# Designing a minibinder for an Algoriphagus mobilisation protein

A phenylalanine is the only aromatic residue in this site, a mostly helical patch with hydrophobic side chains in the middle and charged ones around the rim. It belongs to the target, a bacterial mobilisation domain-containing protein from Algoriphagus. All structures and changes in binding described here are computed, with none measured in a laboratory.

Target sequence: MKEKRENLSWVSVRLKPDIFARLKEESRSLGVSLSHLIRMKLSSETVKIIDTKGILNAIDKVVAEQARVNNNINQLAKHANTYRDKISPEIFLNHTIQMAKHLEHRDFMNKFLKQIYQAIK

Starting binder, 93 residues: SRLKEALRRIAEASIRRFERRAEEEEDPDVAENYRMQAEVLRSVLDELERAESPEEMLRKLERLYEQAAPHAHNEPIAMFVEALEELIDEVRR

Modelled complex:
């Protein structure tokens, strides 16, 4: 679990039990080792620990949900076409407009997620 | 009637353009949007053929134009608006 020991110095410290318990709970909550948390708190960036894997997993889930929504919209469009005679052109046009808006939103979200991915990579 | 034949010719030309754009499109969702616009136009043509007067045709076309025009930044919808404009111009002739 410990890497690059050649580049690190070893220090032993004793902590009061309440401090140790708080650090232990915080490391569990953030998903980092106690050693990692301590190093980050001793640097100016401790308060900004970013769960990169968690963010990337959330992005993957959002992309998967968008793909499912797109497929459902396309299936509804094919069913609407089948029943064209039963749906006025105004209703059918509204459906196509909503699909167009969804595709614009999809393209915006994909671009935004790509920018986030590049920023945290 | 001669008007209905002209409207059919205009609509069918636009339908072929939509279907060609759909075949050229690599994104299957965008391709489907072009196909859906073609189907909307087919539905419009059916209503125009059943219309009893040029005034009825114009009301139907202008209502659709008002619905679509705010979204004409979107290319499939812009093409649909252009098709409506051609149809409206023909009825007003």
């Amino acid at each position: 679990m410990k890497e690059k020991r050649e580049n690190l110095s070893w220090v032993s410290v004793r902590l009061k039990p309440d401090i140790f318990a708080r650090l232990k709970e915080e490391s569990r909550s953030l998903g980092v080792s106690l050693s990692h948390l301590i190093r980050m708190k001793l640097s100016s960036e401790t308060v900004k620990i970013i769960d990169t894997k968690g963010i990337l997993n959330a992005i993957d889930k959002v992309v998967a949900e968008q793909a499912r929504v797109n497929n459902n919209i396309n299936q509804l469009a094919k069913h609407a076409n089948t029943y064209r005679d039963k749906i006025s052109p105004e209703i059918f046009l509204n459906h196509t407009i909503q699909m167009a808006k969804h595709l614009e939103h999809r393209d915006f979200m994909n671009k935004f997620l790509k920018q986030i991915y590049q920023a945290i990579k | 009637s001669r008007l209905k034949e002209a409207l059919r010719r205009i609509a069918e030309a636009s339908i072929r353009r939509f279907e060609r754009r759909a075949e050229e499109e690599e994104d299957p969702d965008v391709a489907e949007n072009y196909r859906m616009q073609a189907e909307v136009l087919r539905s419009v043509l059916d209503e125009l053929e059943r219309a009893e007067s040029p005034e009825e045709m114009l009301r139907k076309l202008e209502r659709l134009y008002e619905q679509a025009a705010p979204h004409a930044h979107n290319e499939p919808i812009a093409m649909f608006v252009e098709a409506l404009e051609e149809l409206i111009d023909e009825v007003r002739r």

Each design mutates the running best, initially the starting binder, and is compared with it. Every mutation is in the binder.

## The binder's second helix and the loop before it

What happens when Glu47 is changed to Gln?

Prediction: The design scores level with the starting binder, which remains the running best. Both side chains pack against the target's Pro89. Glutamine removes a negative charge near the target's Glu90, but that repulsion apparently costs little.

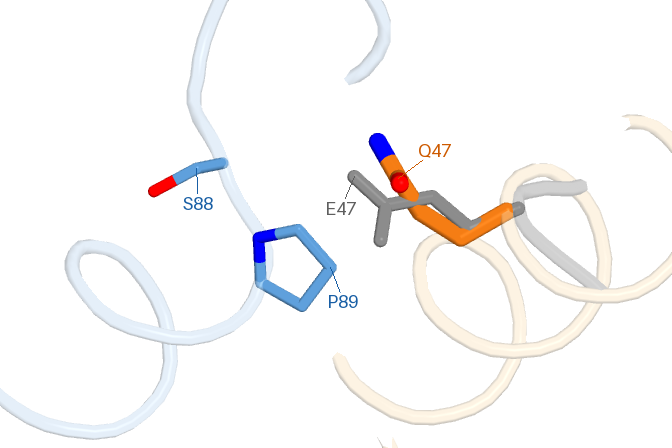
Glu47 to Gln beside the target's Ser88 and Pro89, with the old side chain gray, the new one orange and target residues blue. Only one of the repeated predictions is pictured each time, with dashes for its possible hydrogen bonds; only those that persist from model to model count as bonds in the text.

How do Asp27 to Tyr, Glu39 to Gln and Arg42 to Tyr fare together?

Prediction: Predicted affinity falls, and all three are dropped. Position 27 loses its salt bridge to the target's Arg106 and makes no steady replacement contact. Gln39 hydrogen-bonds to the target's Arg84 where glutamate formed a salt bridge, while Tyr42 rests on Arg84 as arginine did. The binder's Asp46 also loses its bridge to Arg84. Giving up charge pairs for little in return may be the cost, though no single mutation can be blamed.

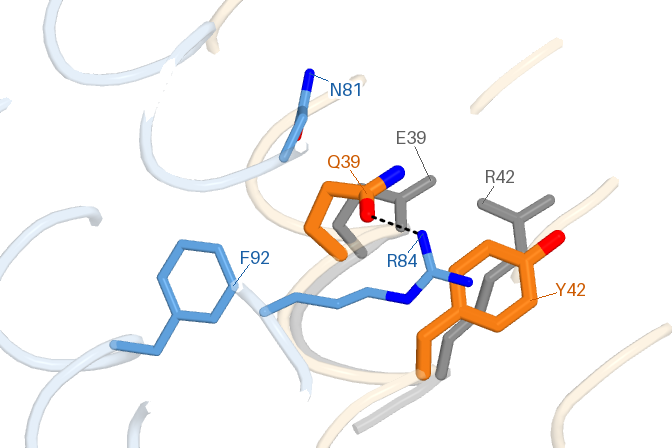
Glu39 to Gln and Arg42 to Tyr, with the target's Asn81, Arg84 and Phe92.

What about Asp27 to Leu, Glu39 to Tyr and Val40 to Leu?

Prediction: This design is predicted to bind more tightly and becomes the running best. Tyr39 lies against the target's Arg84 and Phe92, hydrogen-bonding to Asp85 and the Arg84 backbone. Leu40 keeps valine's contacts with the target's Phe92 and Leu93 and also reaches Pro89. Leu27 only grazes the target's Arg106. The same salt bridges disappear as in the previous design, so fuller packing and new hydrogen bonds plausibly outweigh them, but the gain belongs to the three mutations together.

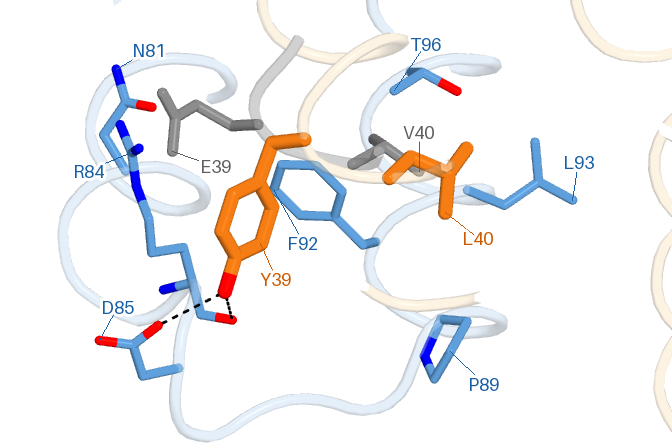
Val40 to Leu and Glu39 to Tyr, with target residues including Arg84, Asp85, Pro89, Phe92 and Leu93.

## In and around the hydrophobic centre

What does Ala68 to Val do in the third helix?

Prediction: The design scores far below the running best. Ala68 sets its methyl group against the target's Leu93, whereas valine yields no reliable model of the complex. A branched side chain may be too bulky here, and it also suits a helix less well.

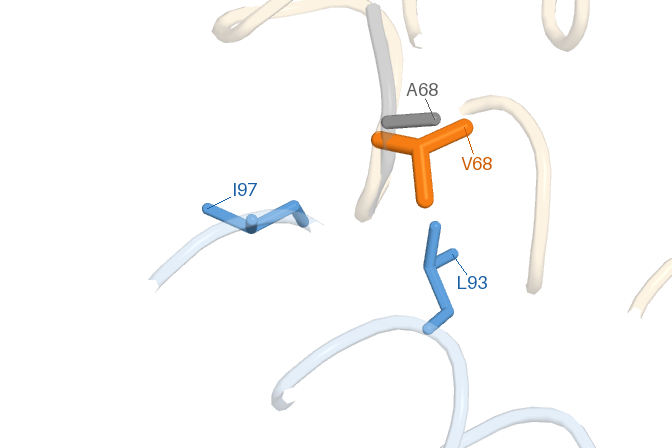
Ala68 to Val, laid onto the earlier design's pose, near the target's Leu93 and Ile97.

What follows from Leu40 to Gln?

Prediction: Predicted affinity falls steeply, and the binder's placement becomes uncertain. Leu40 touches the target's Pro89, Phe92 and Leu93, all nonpolar. Glutamine is similar in size, but its amide would probably give up water there without finding hydrogen-bond partners.

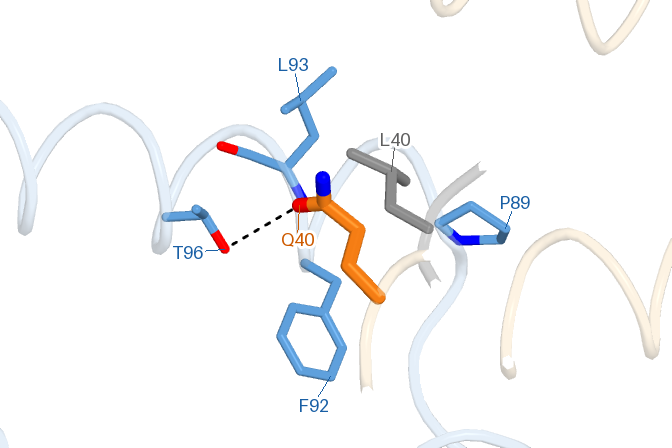
Leu40 to Gln, with the target's Pro89, Phe92, Leu93 and Thr96.

And Met36 to Asn, a turn earlier on the same helix?

Prediction: The binder is predicted to bind more weakly. Met36 stretches across the target's Ala77, Phe92, Thr96 and Met99, while the shorter, polar asparagine reaches only Phe92. The binder's Tyr39 also loses its hydrogen bonds to the target's loop. This spot seems to need a long, nonpolar side chain.

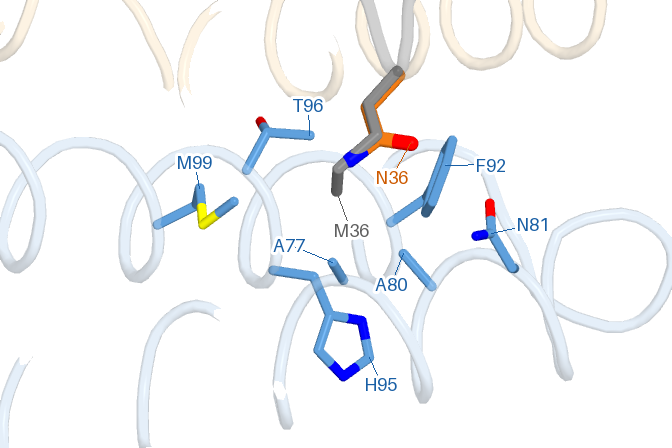
Met36 to Asn, with target residues including Ala77, Phe92, Thr96 and Met99.

How does Ala68 to Leu turn out?

Prediction: Predicted affinity falls sharply, and alanine's contact with the target's Leu93 gives way to a complex that cannot be modelled with confidence. Leucine is both hydrophobic and comfortable in helices, so size is the likelier explanation for this and the valine result.

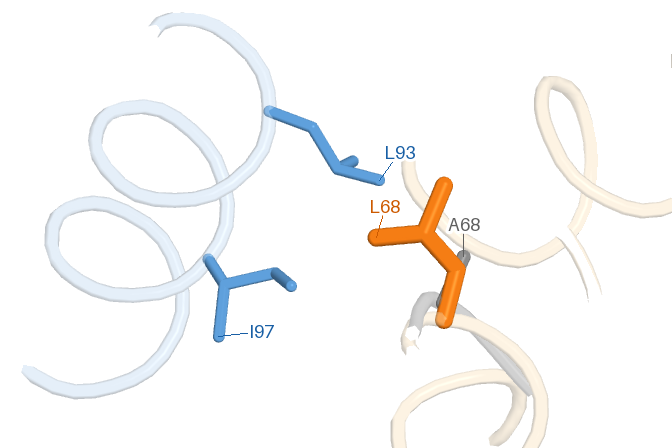
Ala68 to Leu, laid onto the earlier design's pose, beside the target's Leu93 and Ile97.

What is the effect of Glu47 to Ala?

Prediction: It scores below the running best. Alanine scarcely reaches the target's Pro89, and the binder's Glu32 and Gln37 lose hydrogen bonds to the target's Asn81 and Thr96. Since glutamine is tolerated at position 47, the side chain's length appears to matter more than its charge.

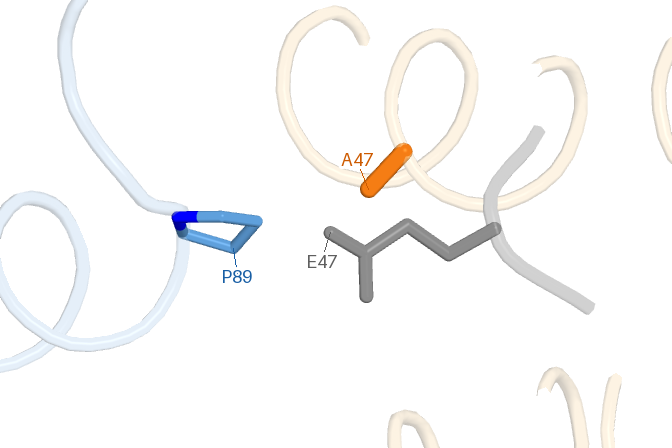
Ala replacing Glu47 next to the target's Pro89.

What comes of Gln37 to His?

Prediction: Predicted affinity rises, and His37 is carried forward. Glutamine both packs on and hydrogen-bonds to the target's Thr96, while histidine keeps only the packing in this model. Farther off, the binder's Asn74 trades contact with the target's Ala100 for a hydrogen bond to Glu104. The ring may seat the helix better, but the local contacts do not explain the gain.

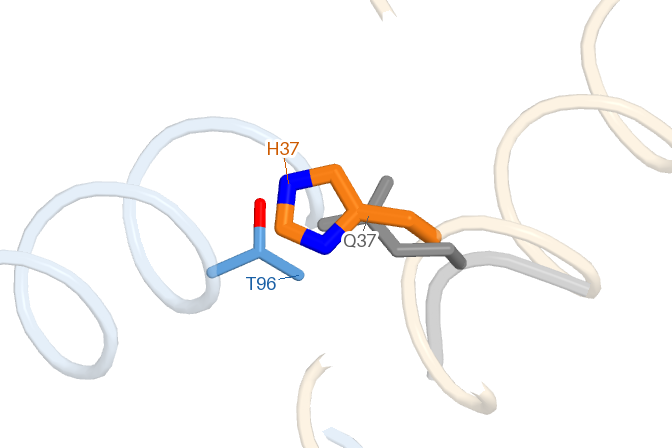
Gln37 to His beside the target's Thr96.

Where does Ala68 to Arg lead?

Prediction: The design is predicted to bind much more weakly, with no dependable bound arrangement. Arginine brings length and charge to the place where a methyl group meets the target's Leu93. Valine, leucine and arginine differ in chemistry but are all larger than alanine, which points to a lack of room.

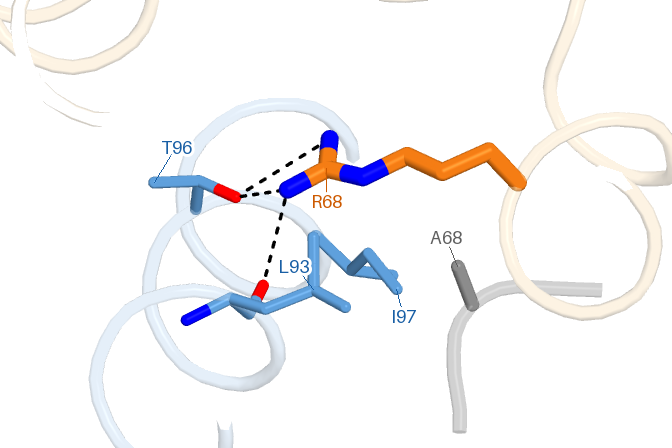
Ala68 to Arg, with the target's Leu93, Thr96 and Ile97.

What happens with Tyr39 to Glu, the starting residue?

Prediction: Predicted affinity falls. Glutamate still touches the target's Arg84 and Phe92, but it loses the hydrogen bond to Asp85 and does not recover its original salt bridge with Arg84. This isolated reversal suggests that tyrosine contributes to the earlier triple mutant's gain, perhaps because its hydroxyl can donate a hydrogen bond to aspartate and a carboxylate cannot.

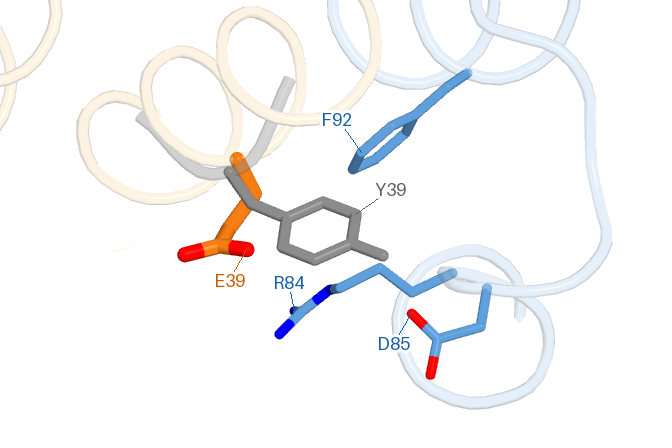
Tyr39 to Glu, with the target's Arg84, Asp85 and Phe92.

## The binder's first helix

How does Phe18 to Leu compare?

Prediction: It scores above the running best and takes its place. Neither residue makes steady contact with the target, although the binder's His37 now hydrogen-bonds to the target's Thr96. The effect is presumably indirect, perhaps through the way the binder's helices fit together.

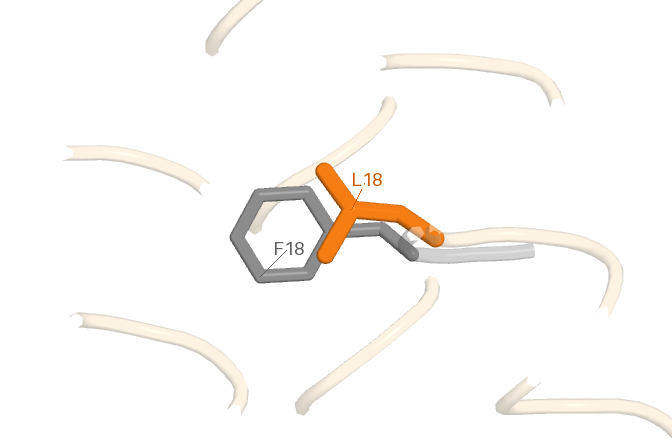
Phe18 to Leu, with no target residue close enough to be drawn.

What about Ile10 to Leu in the same helix?

Prediction: Predicted affinity is essentially unchanged, so Ile10 stays. Position 10 has no lasting contact with the target in either form. The binder's Leu64 picks up contact with the target's Leu93, to no evident benefit.

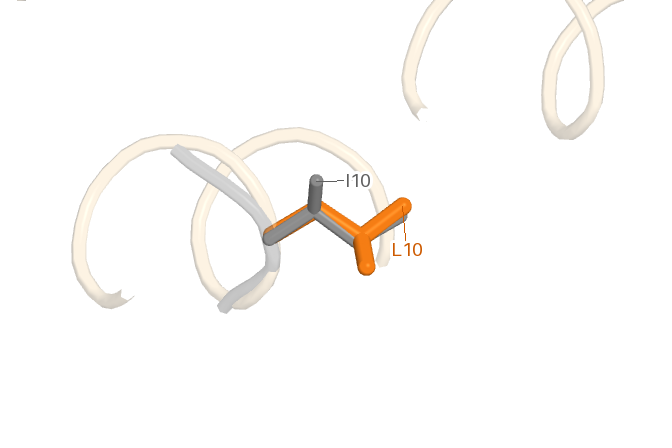
Ile10 to Leu, too far from the target for any of its residues to be drawn.

## The rim of the interface

What does Val44 to Thr do?

Prediction: The design scores about the same as the running best and is not adopted. These similarly shaped side chains both just brush the target's Pro89, so a hydroxyl probably costs little here. A hydrogen bond regained between the binder's Tyr39 and the target's Arg84 backbone brings no clear advantage.

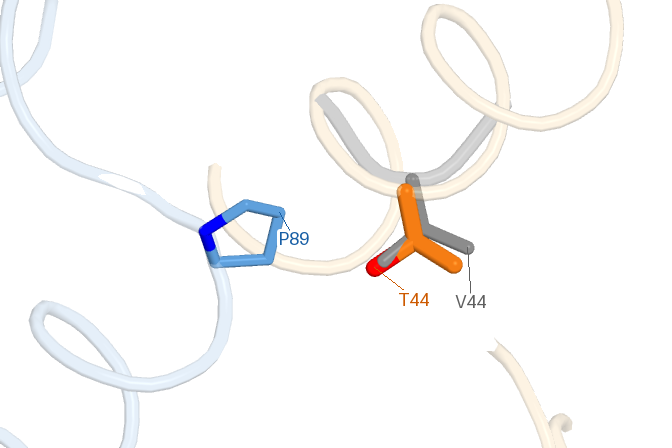
Val44 to Thr near the target's Pro89.

How does His73 to Arg fare, in the loop after the third helix?

Prediction: Predicted affinity holds steady, and histidine is retained. His73 hydrogen-bonds to the target's Glu104, while arginine hardly touches it despite the opposite charge. That particular hydrogen bond seems dispensable.

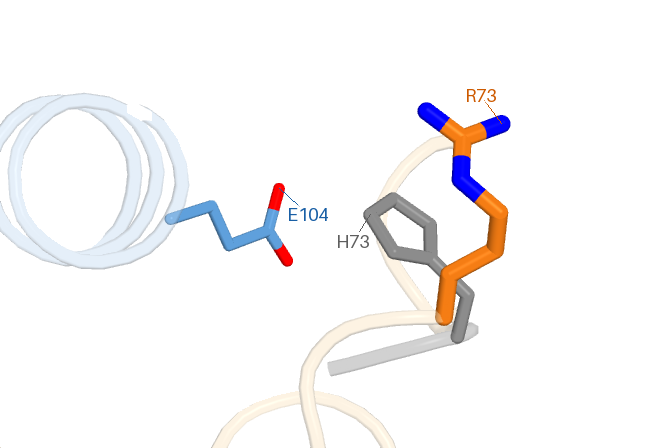
His73 to Arg beside the target's Glu104.

What results from Asp29 to Gln, near the start of the second helix?

Prediction: The binder is predicted to bind about as tightly as before, so Asp29 remains. Aspartate touches the target's Ile73 and Leu103 and forms a salt bridge with Arg106. Glutamine keeps the Ile73 contact and hydrogen-bonds to the target's Asn74 and Arg106, apparently an even exchange.

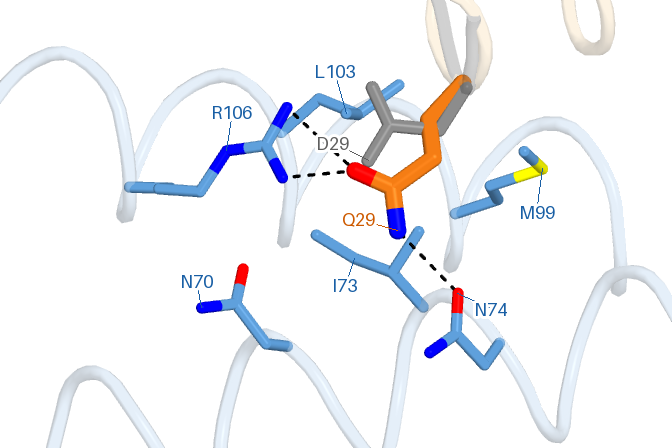
Asp29 to Gln, with target residues including Ile73, Asn74, Leu103 and Arg106.

What is the outcome of Tyr39 to Gly?

Prediction: Predicted affinity falls a long way. The packing on the target's Arg84 and Phe92 and the hydrogen bond to Asp85 vanish, leaving a hydrogen bond from the binder's backbone to Arg84. Glycine may also loosen the helix. Glutamate, which keeps the packing, costs less, suggesting that covering this surface matters.

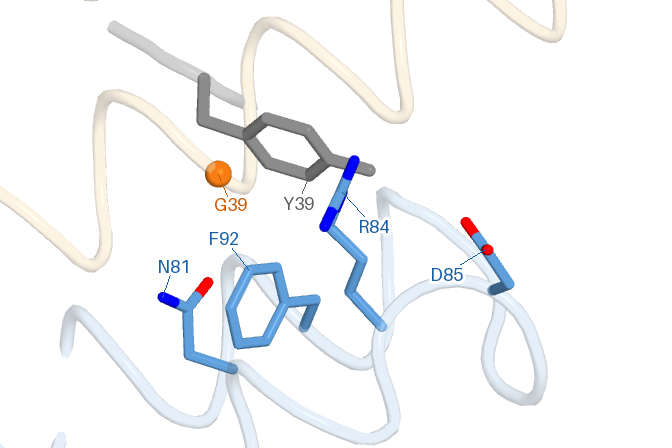
Tyr39 to Gly, with the target's Asn81, Arg84, Asp85 and Phe92.

What happens when the binder's Asn74 is changed to Met?

Prediction: This design scores far below the running best. Asparagine hydrogen-bonds to the target's Glu104, whereas methionine lies against Ala100, Lys101 and Glu104 without that bond. Touching more residues does not compensate, possibly because this charged patch needs a polar partner or because asparagine helps shape the binder's loop.

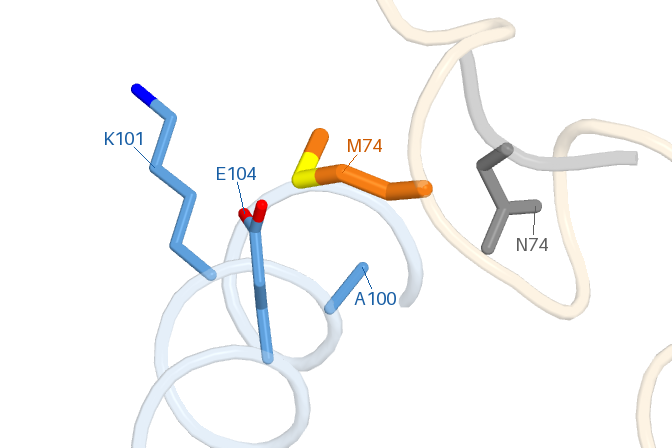
The binder's Asn74 to Met, with the target's Ala100, Lys101 and Glu104.

And Glu32 to Ala?

Prediction: The binder is predicted to bind far more weakly. Glu32 hydrogen-bonds to the target's Asn81 and rests against Met99, while alanine only skims the target's Asn74, Ala77 and Met99. The binder's Asp29, Val30 and Asn33 lose contacts as Met36 and Tyr39 gain others. This suggests that the helix shifts without glutamate's long polar reach.

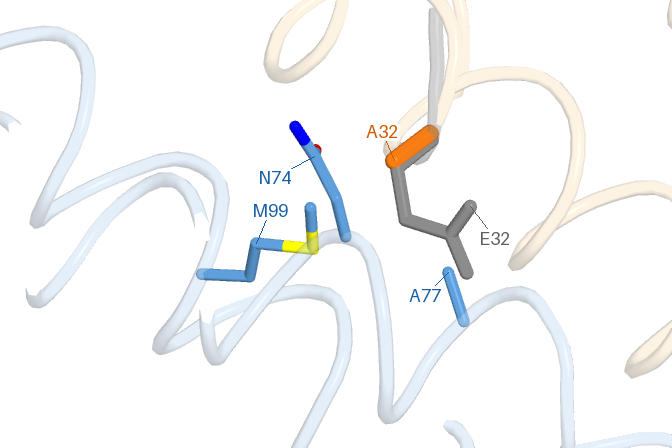
Glu32 to Ala, with the old binder laid onto the new pose, near the target's Asn74, Ala77 and Met99.

## The complex as a whole

The best design overall carries Phe18 to Leu, Asp27 to Leu, Gln37 to His, Glu39 to Tyr and Val40 to Leu. It scores far above the starting binder, and its interface is modelled with confidence.

Final sequence: SRLKEALRRIAEASIRRLERRAEEEELPDVAENYRMHAYLLRSVLDELERAESPEEMLRKLERLYEQAAPHAHNEPIAMFVEALEELIDEVRR

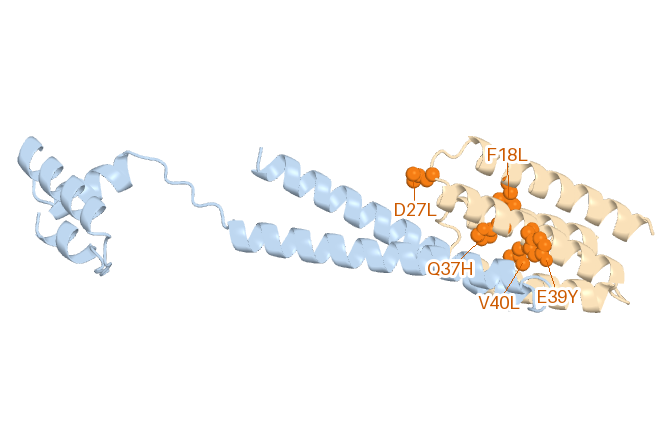
The final complex, with the target pale blue, the binder pale orange and side chains that differ from the start as orange spheres.

## What this target wants

The predictions favor nonpolar cover for the target's Pro89, Phe92, Leu93 and Met99, supplied by the binder's Met36 and Leu40, with a small alanine at position 68 against Leu93. They prefer histidine to glutamine at 37, beside the target's Thr96, and leucine to phenylalanine at 18, away from the interface.

At the rim, they favor side chains that reach a specific partner: Tyr39 for the target's Arg84 and Asp85, Glu32 for Asn81, the binder's Asn74 for Glu104, and glutamate or glutamine at 47 for Pro89. Positions 10, 29, 44 and 73 tolerate the substitutions tried. The changes to avoid, by these predictions, are added bulk at 68, polar amides at 36 or 40, trimmed side chains at 32, 39 or 47, and a hydrophobic replacement at 74.